We start with an antibody Fv resting against the strands and loops of a GyrI-like domain-containing protein from Enterococcus cecorum. Its heavy chain lies mostly on the strands, while its light chain meets an adjoining loop.

The target: MIRLSSITAKLLTIDEGEVVQMLHVGPYDEEVHSLKVMEALLEDSGYENDFSASRDHHEIYLSDPRRCAPEKLKTILRHPVRPKG

The starting design: VH: QVQLVQSGAEVKKPGASVKVSCRASGYTFDNYDISWVRQAPGQGLEWMGWIMTVFDDPDYSQKLQGRVTMTTDTSTNTVYMELRTLQSDDTAVYYCARFPSFGITPSGYDGMDVWGQGTTVTVSS VL: DVVMTQSPLSLPVTLGQPASISCRSSQSVDPSDPYTSLNWFQQGPGQSPRRLIYKISNRASGVPDRFSGSGSGTDFTLKISRVEAEDVGVYYCMQQYFEISTFGGGTKVEIK

Here is the predicted structure of the unmutated complex.
């Protein structure tokens, strides 16, 4: 219960620069739902995606897919962002 | 200065619970996650689990699954570890330790770089 | 489950002499894999552990250059080139694999 209420997209600044990120819980092919949440956060935030050759979509895998059932997989999705001009 | 300060020693009876706090200072709390490690008297280090502080999302060791709960309080930069249904073999020093949250280092996990001072929990009848 | 085996359990050394501690993992550590790492920690008497080595051979900030790590596959070594009085304590290897940390049993280093 508490973990479901904490599964939201977040804006933050890291060494890579400004990003939006989200913990995706579930199969990899369902990531589109999490990406939609991340995009929705950006719509009202004053930020936009900032993809470039050096800043791209990142996935950080927290679960071993060989040992973890797909519905329990945890993946951090991260996109670079910048303030809207 | 980077620092993890833990709550004081506890004496408990079998069947009770203990909740240990770990307060972080001197760094950006959201950039680091927290592991918990315990050490029984005269024994080695035993990993208990960790919590992703940004997401308030824990993972526990298989041995302790069902008896342990880890949470964060971002308003005080504090992580809590609660161990329930205590037995005498839960007597140990309990440590929190931080490590960089995902993507701080592009090469992945770097291990536990800063440790708390430890909290002694004694379980006796 | 990953099992980490350290040897020796106890290592008495003379001040100024080298020390060598072995760690063997039941699961291979690939240094190019961002989801795995092999680390070493030092715990002085009555103190919290501190990180010495991460990712097999990288010294943590503030760790003297007399400490070095090496190894590959399943076999790893921590060396102290010249033991000093402050080096007494217990040394642990640890394998991080995704979310799971597994410590070795420890090696107690003492001055004889």
């Amino acid at each position: 219960m508490i973990r479901l209420s904490s599964i939201t997209a977040k804006l933050l600044t890291i060494d890579e620069g400004e990003v939006v990120q989200m913990l995706h819980v579930g199969p990899y092919d369902e990531e589109v739902h999490s990406l939609k949440v991340m995009e929705a956060l950006l719509e009202d935030s004053g930020y936009e995606n900032d993809f470039s050759a050096s800043r791209d979509h990142h996935e950080i895998y927290l679960s071993d897919p060989r040992r973890c059932a797909p519905e329990k997989l945890k993946t951090i999705l991260r996109h670079p962002v910048r303030p809207k001009g | 200065q980077v620092q993890l300060v833990q709550s004081g020693a506890e004496v408990k009876k079998p069947g009770a619970s203990v909740k240990v706090s770990c307060r972080a200072s001197g760094y950006t709390f959201d950039n680091y996650d927290i592991s918990w490690v315990r050490q029984a008297p005269g024994q080695g280090l035993e990993w208990m689990g960790w919590i992703m502080t940004v997401f308030d999302d824990p993972d526990y060791s298989q041995k302790l699954q069902g008896r342990v709960t880890m949470t964060t309080d971002t308003s005080t930069n504090t992580v809590y570890m609660e161990l329930r249904t205590l037995q005498s073999d839960d007597t140990a020093v309990y440590y929190c330790a931080r490590f960089p949250s995902f993507g701080i280092t592009p090469s992945g996990y770097d291990g536990m770089d800063v440790w708390g001072q430890g909290t002694t929990v004694t379980v006796s009848s | 489950d990953v099992v980490m085996t350290q040897s020796p359990l106890s290592l008495p050394v003379t001040l100024g002499q080298p020390a060598s501690i072995s760690c063997r993992s039941s699961q291979s550590v690939d240094p190019s894999d961002p989801y795995t790492s092999l680390n070493w920690f030092q715990q002085g008497p009555g103190q919290s552990p501190r990180r010495l080595i991460y990712k097999i051979s990288n010294r943590a900030s503030g760790v003297p250059d007399r400490f070095s790590g090496s190894g590959s596959g399943t076999d790893f070594t921590l060396k102290i080139s010249r033991v000093e009085a402050e080096d007494v304590g217990v040394y642990y290897c640890m394998q991080q694999y995704f979310e799971i940390s597994t410590f070795g049993g420890g090696t107690k280093v003492e001055i004889k």

Every structure and outcome here reflects how a prediction model sees the interface, and none is a laboratory measurement. Numbering runs sequentially along each chain. Binder residues carry a chain name, and all others are the target's.

Heavy-chain Met52 and Phe55 lie against Leu23, heavy-chain Asp57 and Asp59 pair with Lys74, and light-chain Phe98 covers Tyr61 through Asp64. Each mutant is built on the best design so far, the incumbent, and compared with it.

We begin by swapping both partners of Lys74: heavy-chain Asp57, which also touches Leu23, to Gly, and heavy-chain Asp59 to Glu. The calculation is about indifferent, so the incumbent stays. Glycine makes no steady contact, while glutamate keeps its salt bridge, suggesting that the bridge from heavy-chain position 57 is dispensable.

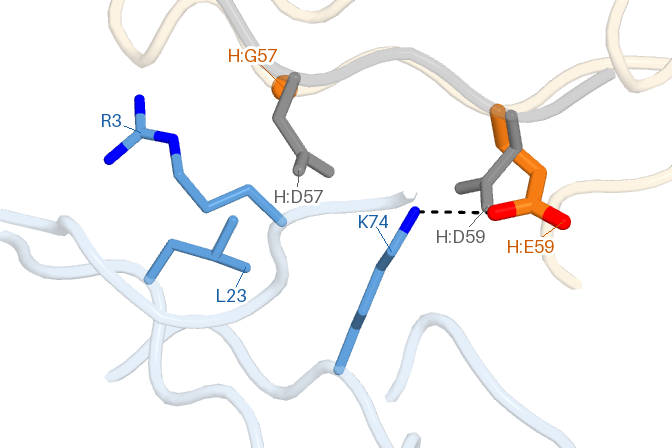
Heavy-chain Asp57 to Gly and Asp59 to Glu, with old side chains gray, new ones orange, and target Arg3, Leu23 and Lys74 blue. In every panel, a dashed line is a polar contact in that particular model; the text counts only contacts that most of the models share.

Now take heavy-chain Asp57 to Phe alone, again removing the acid beside Leu23 and Lys74. The modelled interface improves, and this becomes the incumbent. The ring lies against Ile7, Leu23, Val25 and Lys74, while light-chain Glu99 picks up a salt bridge to that lysine. This largely nonpolar patch probably suits a ring better than a charge.

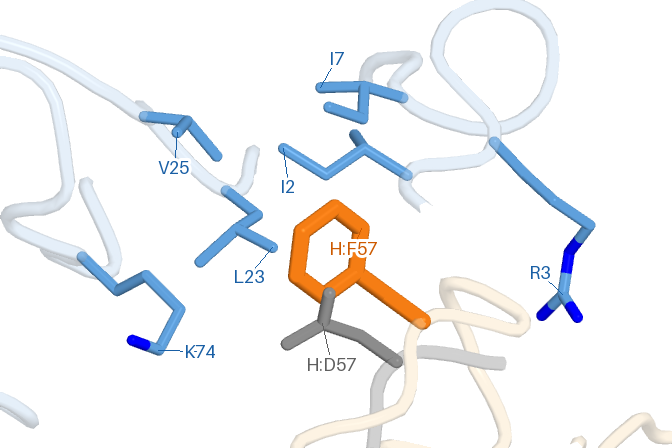
Heavy-chain Asp57 to Phe, with target Ile7, Leu23, Val25 and Lys74.

Next come heavy-chain Ile104 to Tyr and light-chain Glu99 to Asp. The isoleucine touches Ile14; the glutamate pairs with Lys74 and shares a backbone hydrogen bond with Leu62. The calculation favors the pair, and both are kept. Tyrosine retains Ile14 and hydrogen-bonds to Asp15, while aspartate keeps both links and also nestles against Leu62. Either addition could explain the gain.

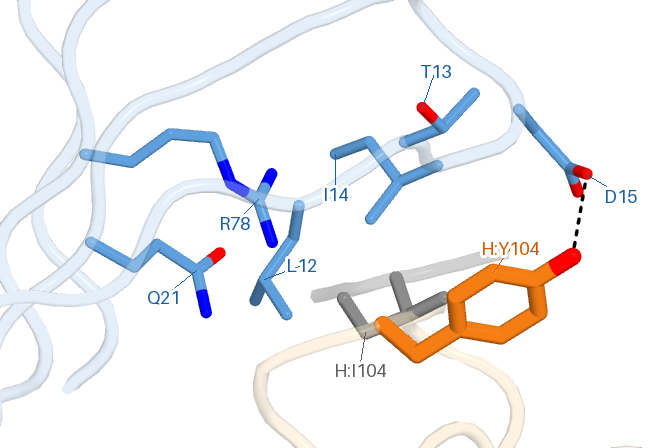
Heavy-chain Ile104 to Tyr, near target Ile14 and Asp15.

The following mutant takes heavy-chain Met52 to Phe, heavy-chain Gly103 to Val and light-chain Phe98 to Ile. The methionine touches Leu23 and Ile76, the glycine backbone bonds to Arg78, and the phenylalanine covers Tyr61 through Asp64. It is strongly disfavored and dropped. The model cannot place this binder with confidence, so no contacts explain the result, though crowding by the larger heavy-chain residues is possible.

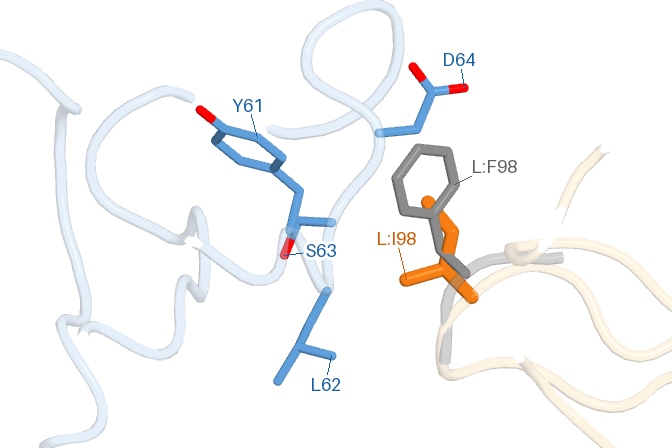
Light-chain Phe98 to Ile, beside target Tyr61 through Asp64.

Consider heavy-chain Pro58 to Lys with light-chain Tyr35 to Phe. The proline only grazes Arg3, and the tyrosine rests on Tyr61. These swaps are expected to hurt, and we keep neither. The new ring still meets Tyr61, but lysine finds no steady partner, heavy-chain Phe55 loses Leu23, and heavy-chain Phe57 loses Val25. Perhaps the rigid proline holds that loop in shape.

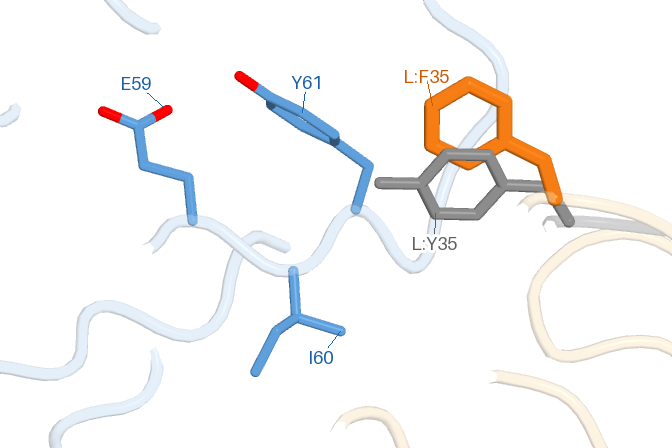
Light-chain Tyr35 to Phe, with target Glu59, Ile60 and Tyr61.

What about heavy-chain Phe102 to Tyr and light-chain Phe98 to Leu? The first ring sits on Leu62, the second along Tyr61 through Asp64. The modelled interface deteriorates, and the incumbent stands. Tyrosine keeps Leu62, but leucine misses Tyr61, and heavy-chain Val54 slips off Lys10 and Leu12. Spanning this stretch may take an aromatic ring, though the added hydroxyl could also be responsible.

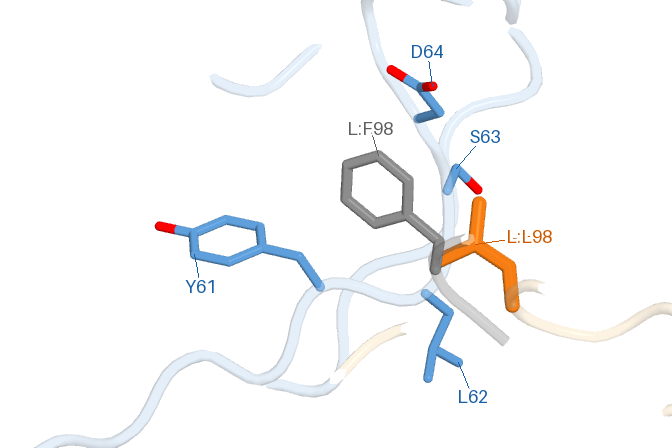
Light-chain Phe98 to Leu, alongside target Tyr61 through Asp64.

Now we combine heavy-chain Phe57 to Met, heavy-chain Tyr104 to Glu and light-chain Asp99 to Lys. The old residues meet, respectively, the Leu23 patch, Ile14 and Asp15, and Leu62 and Lys74. The calculation heavily disfavors this mutant, which is discarded. It has no reliable placement to inspect, but glutamate near Asp15 and lysine near Lys74 would plausibly both be repelled.

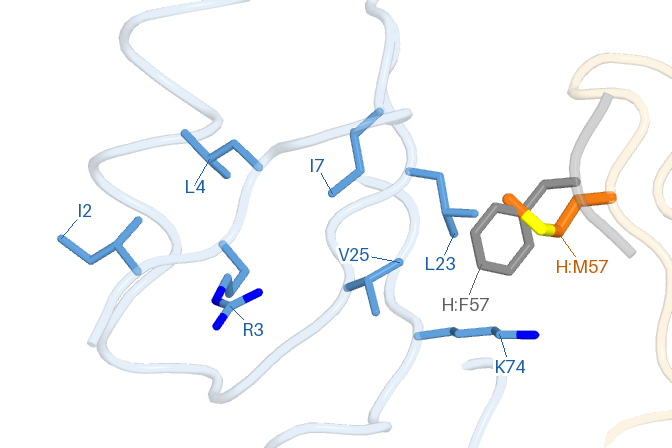
Heavy-chain Phe57 to Met, with target Leu4, Ile7, Leu23 and Val25.

Another mutant takes heavy-chain Val54 to Gln, heavy-chain Thr105 to Trp and light-chain Phe98 to Tyr. Valine touches Lys10 and Leu12, threonine just brushes Asp15, and phenylalanine spans Tyr61 through Asp64. Together the swaps are expected to help, and all go forward. Glutamine hydrogen-bonds to Gln21 and, through its backbone, to Lys10. Tyrosine preserves the old coverage, and tryptophan has no lasting contact. The new bonds are a plausible reason, but no swap is tested alone.

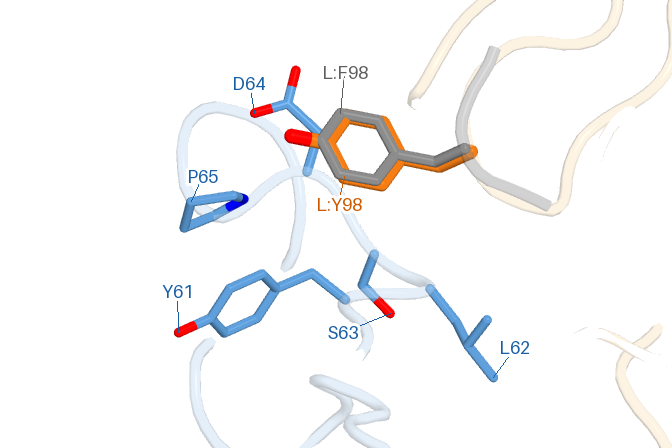
Light-chain Phe98 to Tyr, beside target Tyr61 through Pro65.

We then swap heavy-chain Gln54 to Tyr, replacing the residue bonded to Lys10 and Gln21. This is disfavored, so glutamine stays. Tyrosine keeps the backbone bond and leans on Lys10 and Leu12, but gives up Gln21. That polar link seems worth more here than added packing.

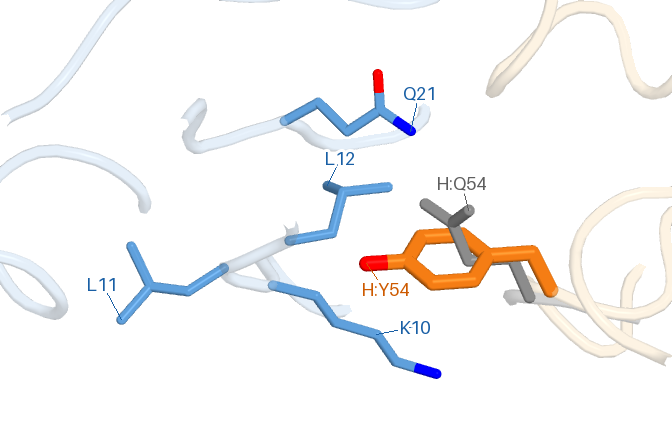
Heavy-chain Gln54 to Tyr, with target Lys10, Leu12 and Gln21.

Next are heavy-chain Phe55 to Leu, light-chain Gln27 to Tyr and light-chain Tyr98 to His. The phenylalanine covers Lys10, Gln21, Met22 and Leu23, the glutamine bonds to Arg67, and the tyrosine lines Tyr61 through Asp64. The modelled interface deteriorates sharply, and none is kept. Both light-chain replacements retain their contacts and add to them, whereas leucine reaches only Leu23. That shrunken footprint is the likeliest cost.

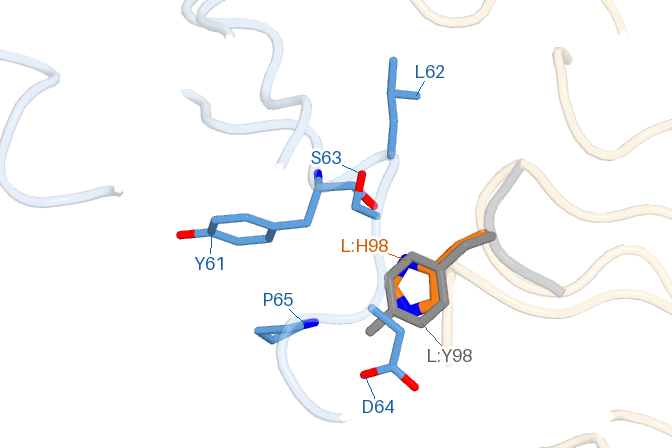
Light-chain Tyr98 to His, near target Tyr61 through Pro65.

Heavy-chain Phe57 to Tyr adds a hydroxyl to the ring touching Ile7, Leu23, Val25 and Lys74. The prediction is essentially unchanged, and phenylalanine remains. Tyrosine meets the same residues, so the ring itself appears to be what matters.

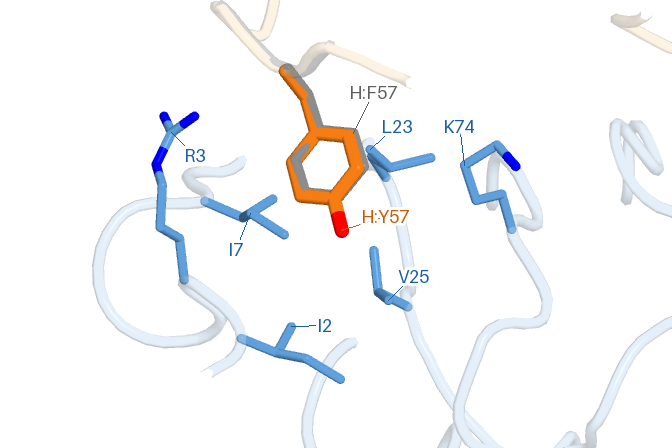
Heavy-chain Phe57 to Tyr, with target Ile7, Leu23, Val25 and Lys74.

Now pair light-chain Tyr98 to His with light-chain Asp99 to Phe. The tyrosine covers Tyr61 through Asp64, and the aspartate holds Leu62 and Lys74. This is expected to hurt considerably, so the incumbent stays. Histidine bonds to the target backbone but stops packing against Tyr61. Phenylalanine touches Leu62 but loses both the backbone bond and the salt bridge. Those losses probably matter, though histidine may share the blame.

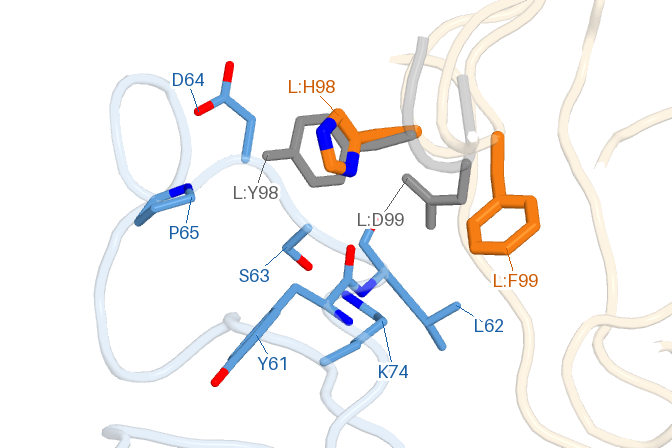
Light-chain Tyr98 to His and Asp99 to Phe, with target Tyr61 through Pro65 and Lys74.

Take heavy-chain Tyr109 to Trp and light-chain Tyr97 to Phe. The first tyrosine bonds to the Tyr61 backbone; the second bonds to Asp64 and Arg66 and rests against Asp64 and Arg67. Favored by the calculation, this mutant becomes the incumbent. Those hydrogen bonds disappear, but tryptophan settles on Leu62, phenylalanine keeps the packing, and light-chain Tyr35 takes over the bond to Tyr61. Covering Leu62 may outweigh the lost bonds, although we cannot separate the swaps.

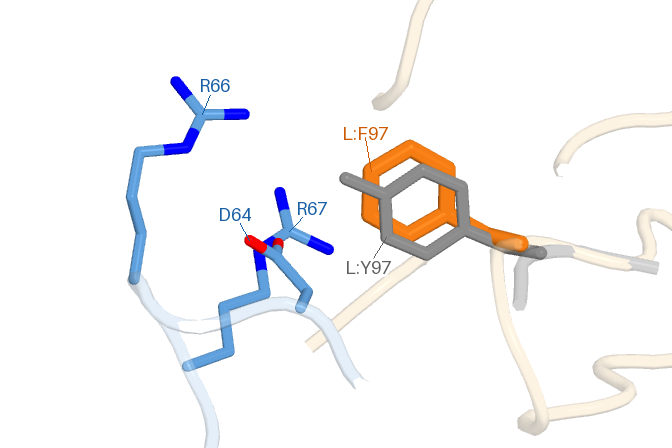
Light-chain Tyr97 to Phe, beside target Asp64, Arg66 and Arg67.

Then come heavy-chain Phe102 to Tyr, heavy-chain Tyr104 to Glu and light-chain Phe97 to Tyr. The first touches Ile60, Leu62 and Arg78, the second Ile14, and the third Asp64 and Arg67. The combination is strongly disfavored and set aside. Heavy-chain Tyr102 trades Ile60 and Leu62 for Ile76, while glutamate loses Ile14 and sits near the negative Asp15. Repulsion and lost packing are plausible causes, despite restored bonds to Asp64 and Arg66.

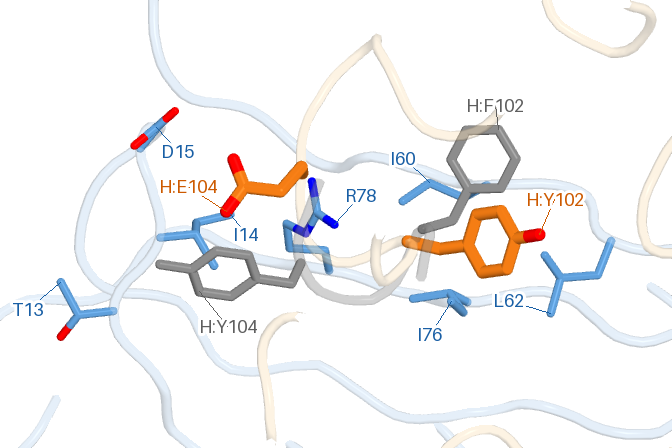
Heavy-chain Phe102 to Tyr and Tyr104 to Glu, with target Ile14, Asp15, Ile60, Leu62, Ile76 and Arg78.

Consider heavy-chain Phe55 to Leu with light-chain Phe97 to Tyr. One ring covers Lys10 and Gln21 through Leu23, the other Asp64 and Arg67. The modelled interface deteriorates greatly, and neither swap is kept. Tyrosine bonds to Asp64 but loses Arg67, leucine again reaches only Leu23, and the heavy chain's hydrogen bonds to Gln21 vanish. Both mutants carrying this leucine fare badly, which implicates it without isolating it.

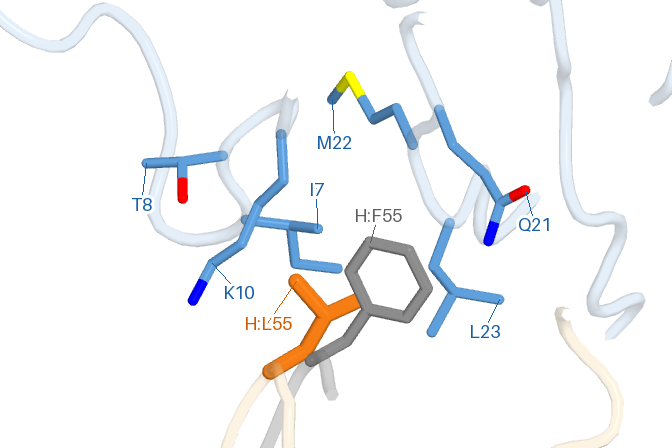
Heavy-chain Phe55 to Leu, with target Lys10, Gln21, Met22 and Leu23.

The best design overall therefore carries heavy-chain Gln54, Phe57, Tyr104, Trp105 and Trp109, with light-chain Phe97, Tyr98 and Asp99. The calculation favors it far above the start, though confidence in its interface is only moderate.

Its sequence: VH: QVQLVQSGAEVKKPGASVKVSCRASGYTFDNYDISWVRQAPGQGLEWMGWIMTQFDFPDYSQKLQGRVTMTTDTSTNTVYMELRTLQSDDTAVYYCARFPSFGYWPSGWDGMDVWGQGTTVTVSS VL: DVVMTQSPLSLPVTLGQPASISCRSSQSVDPSDPYTSLNWFQQGPGQSPRRLIYKISNRASGVPDRFSGSGSGTDFTLKISRVEAEDVGVYYCMQQFYDISTFGGGTKVEIK

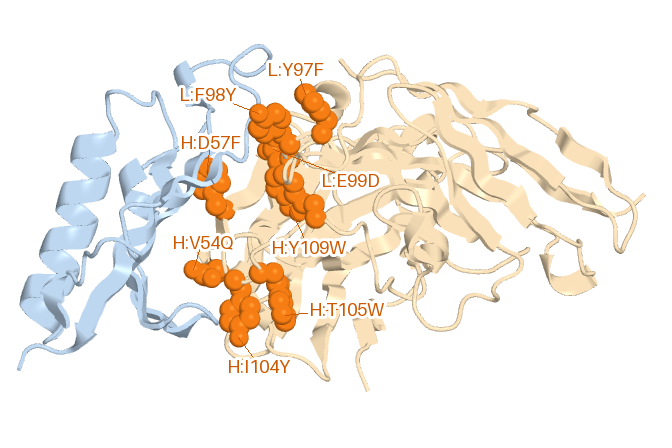
The final complex, with the target pale blue, the binder pale orange, and side chains that differ from the start as orange spheres.

So what does this target want? The predictions favor aromatic rings across its strands: heavy-chain Phe55 over Gln21 through Leu23, Phe or Tyr at heavy-chain position 57 against Leu23 and Val25, heavy-chain Phe102 on Ile60 and Leu62, and heavy-chain Tyr104 on Ile14. Along the loop they favor Tyr or Phe at light-chain position 98 and, as a pair, heavy-chain Trp109 and light-chain Phe97. The preferred polar residues have definite partners: heavy-chain Gln54 for Gln21, and acids at heavy-chain position 59 and light-chain position 99 for Lys74.

Judging mostly from combined swaps, the predictions argue against replacing those rings with aliphatic side chains, placing an acid beside Asp15, or giving up the light-chain acid that faces Lys74.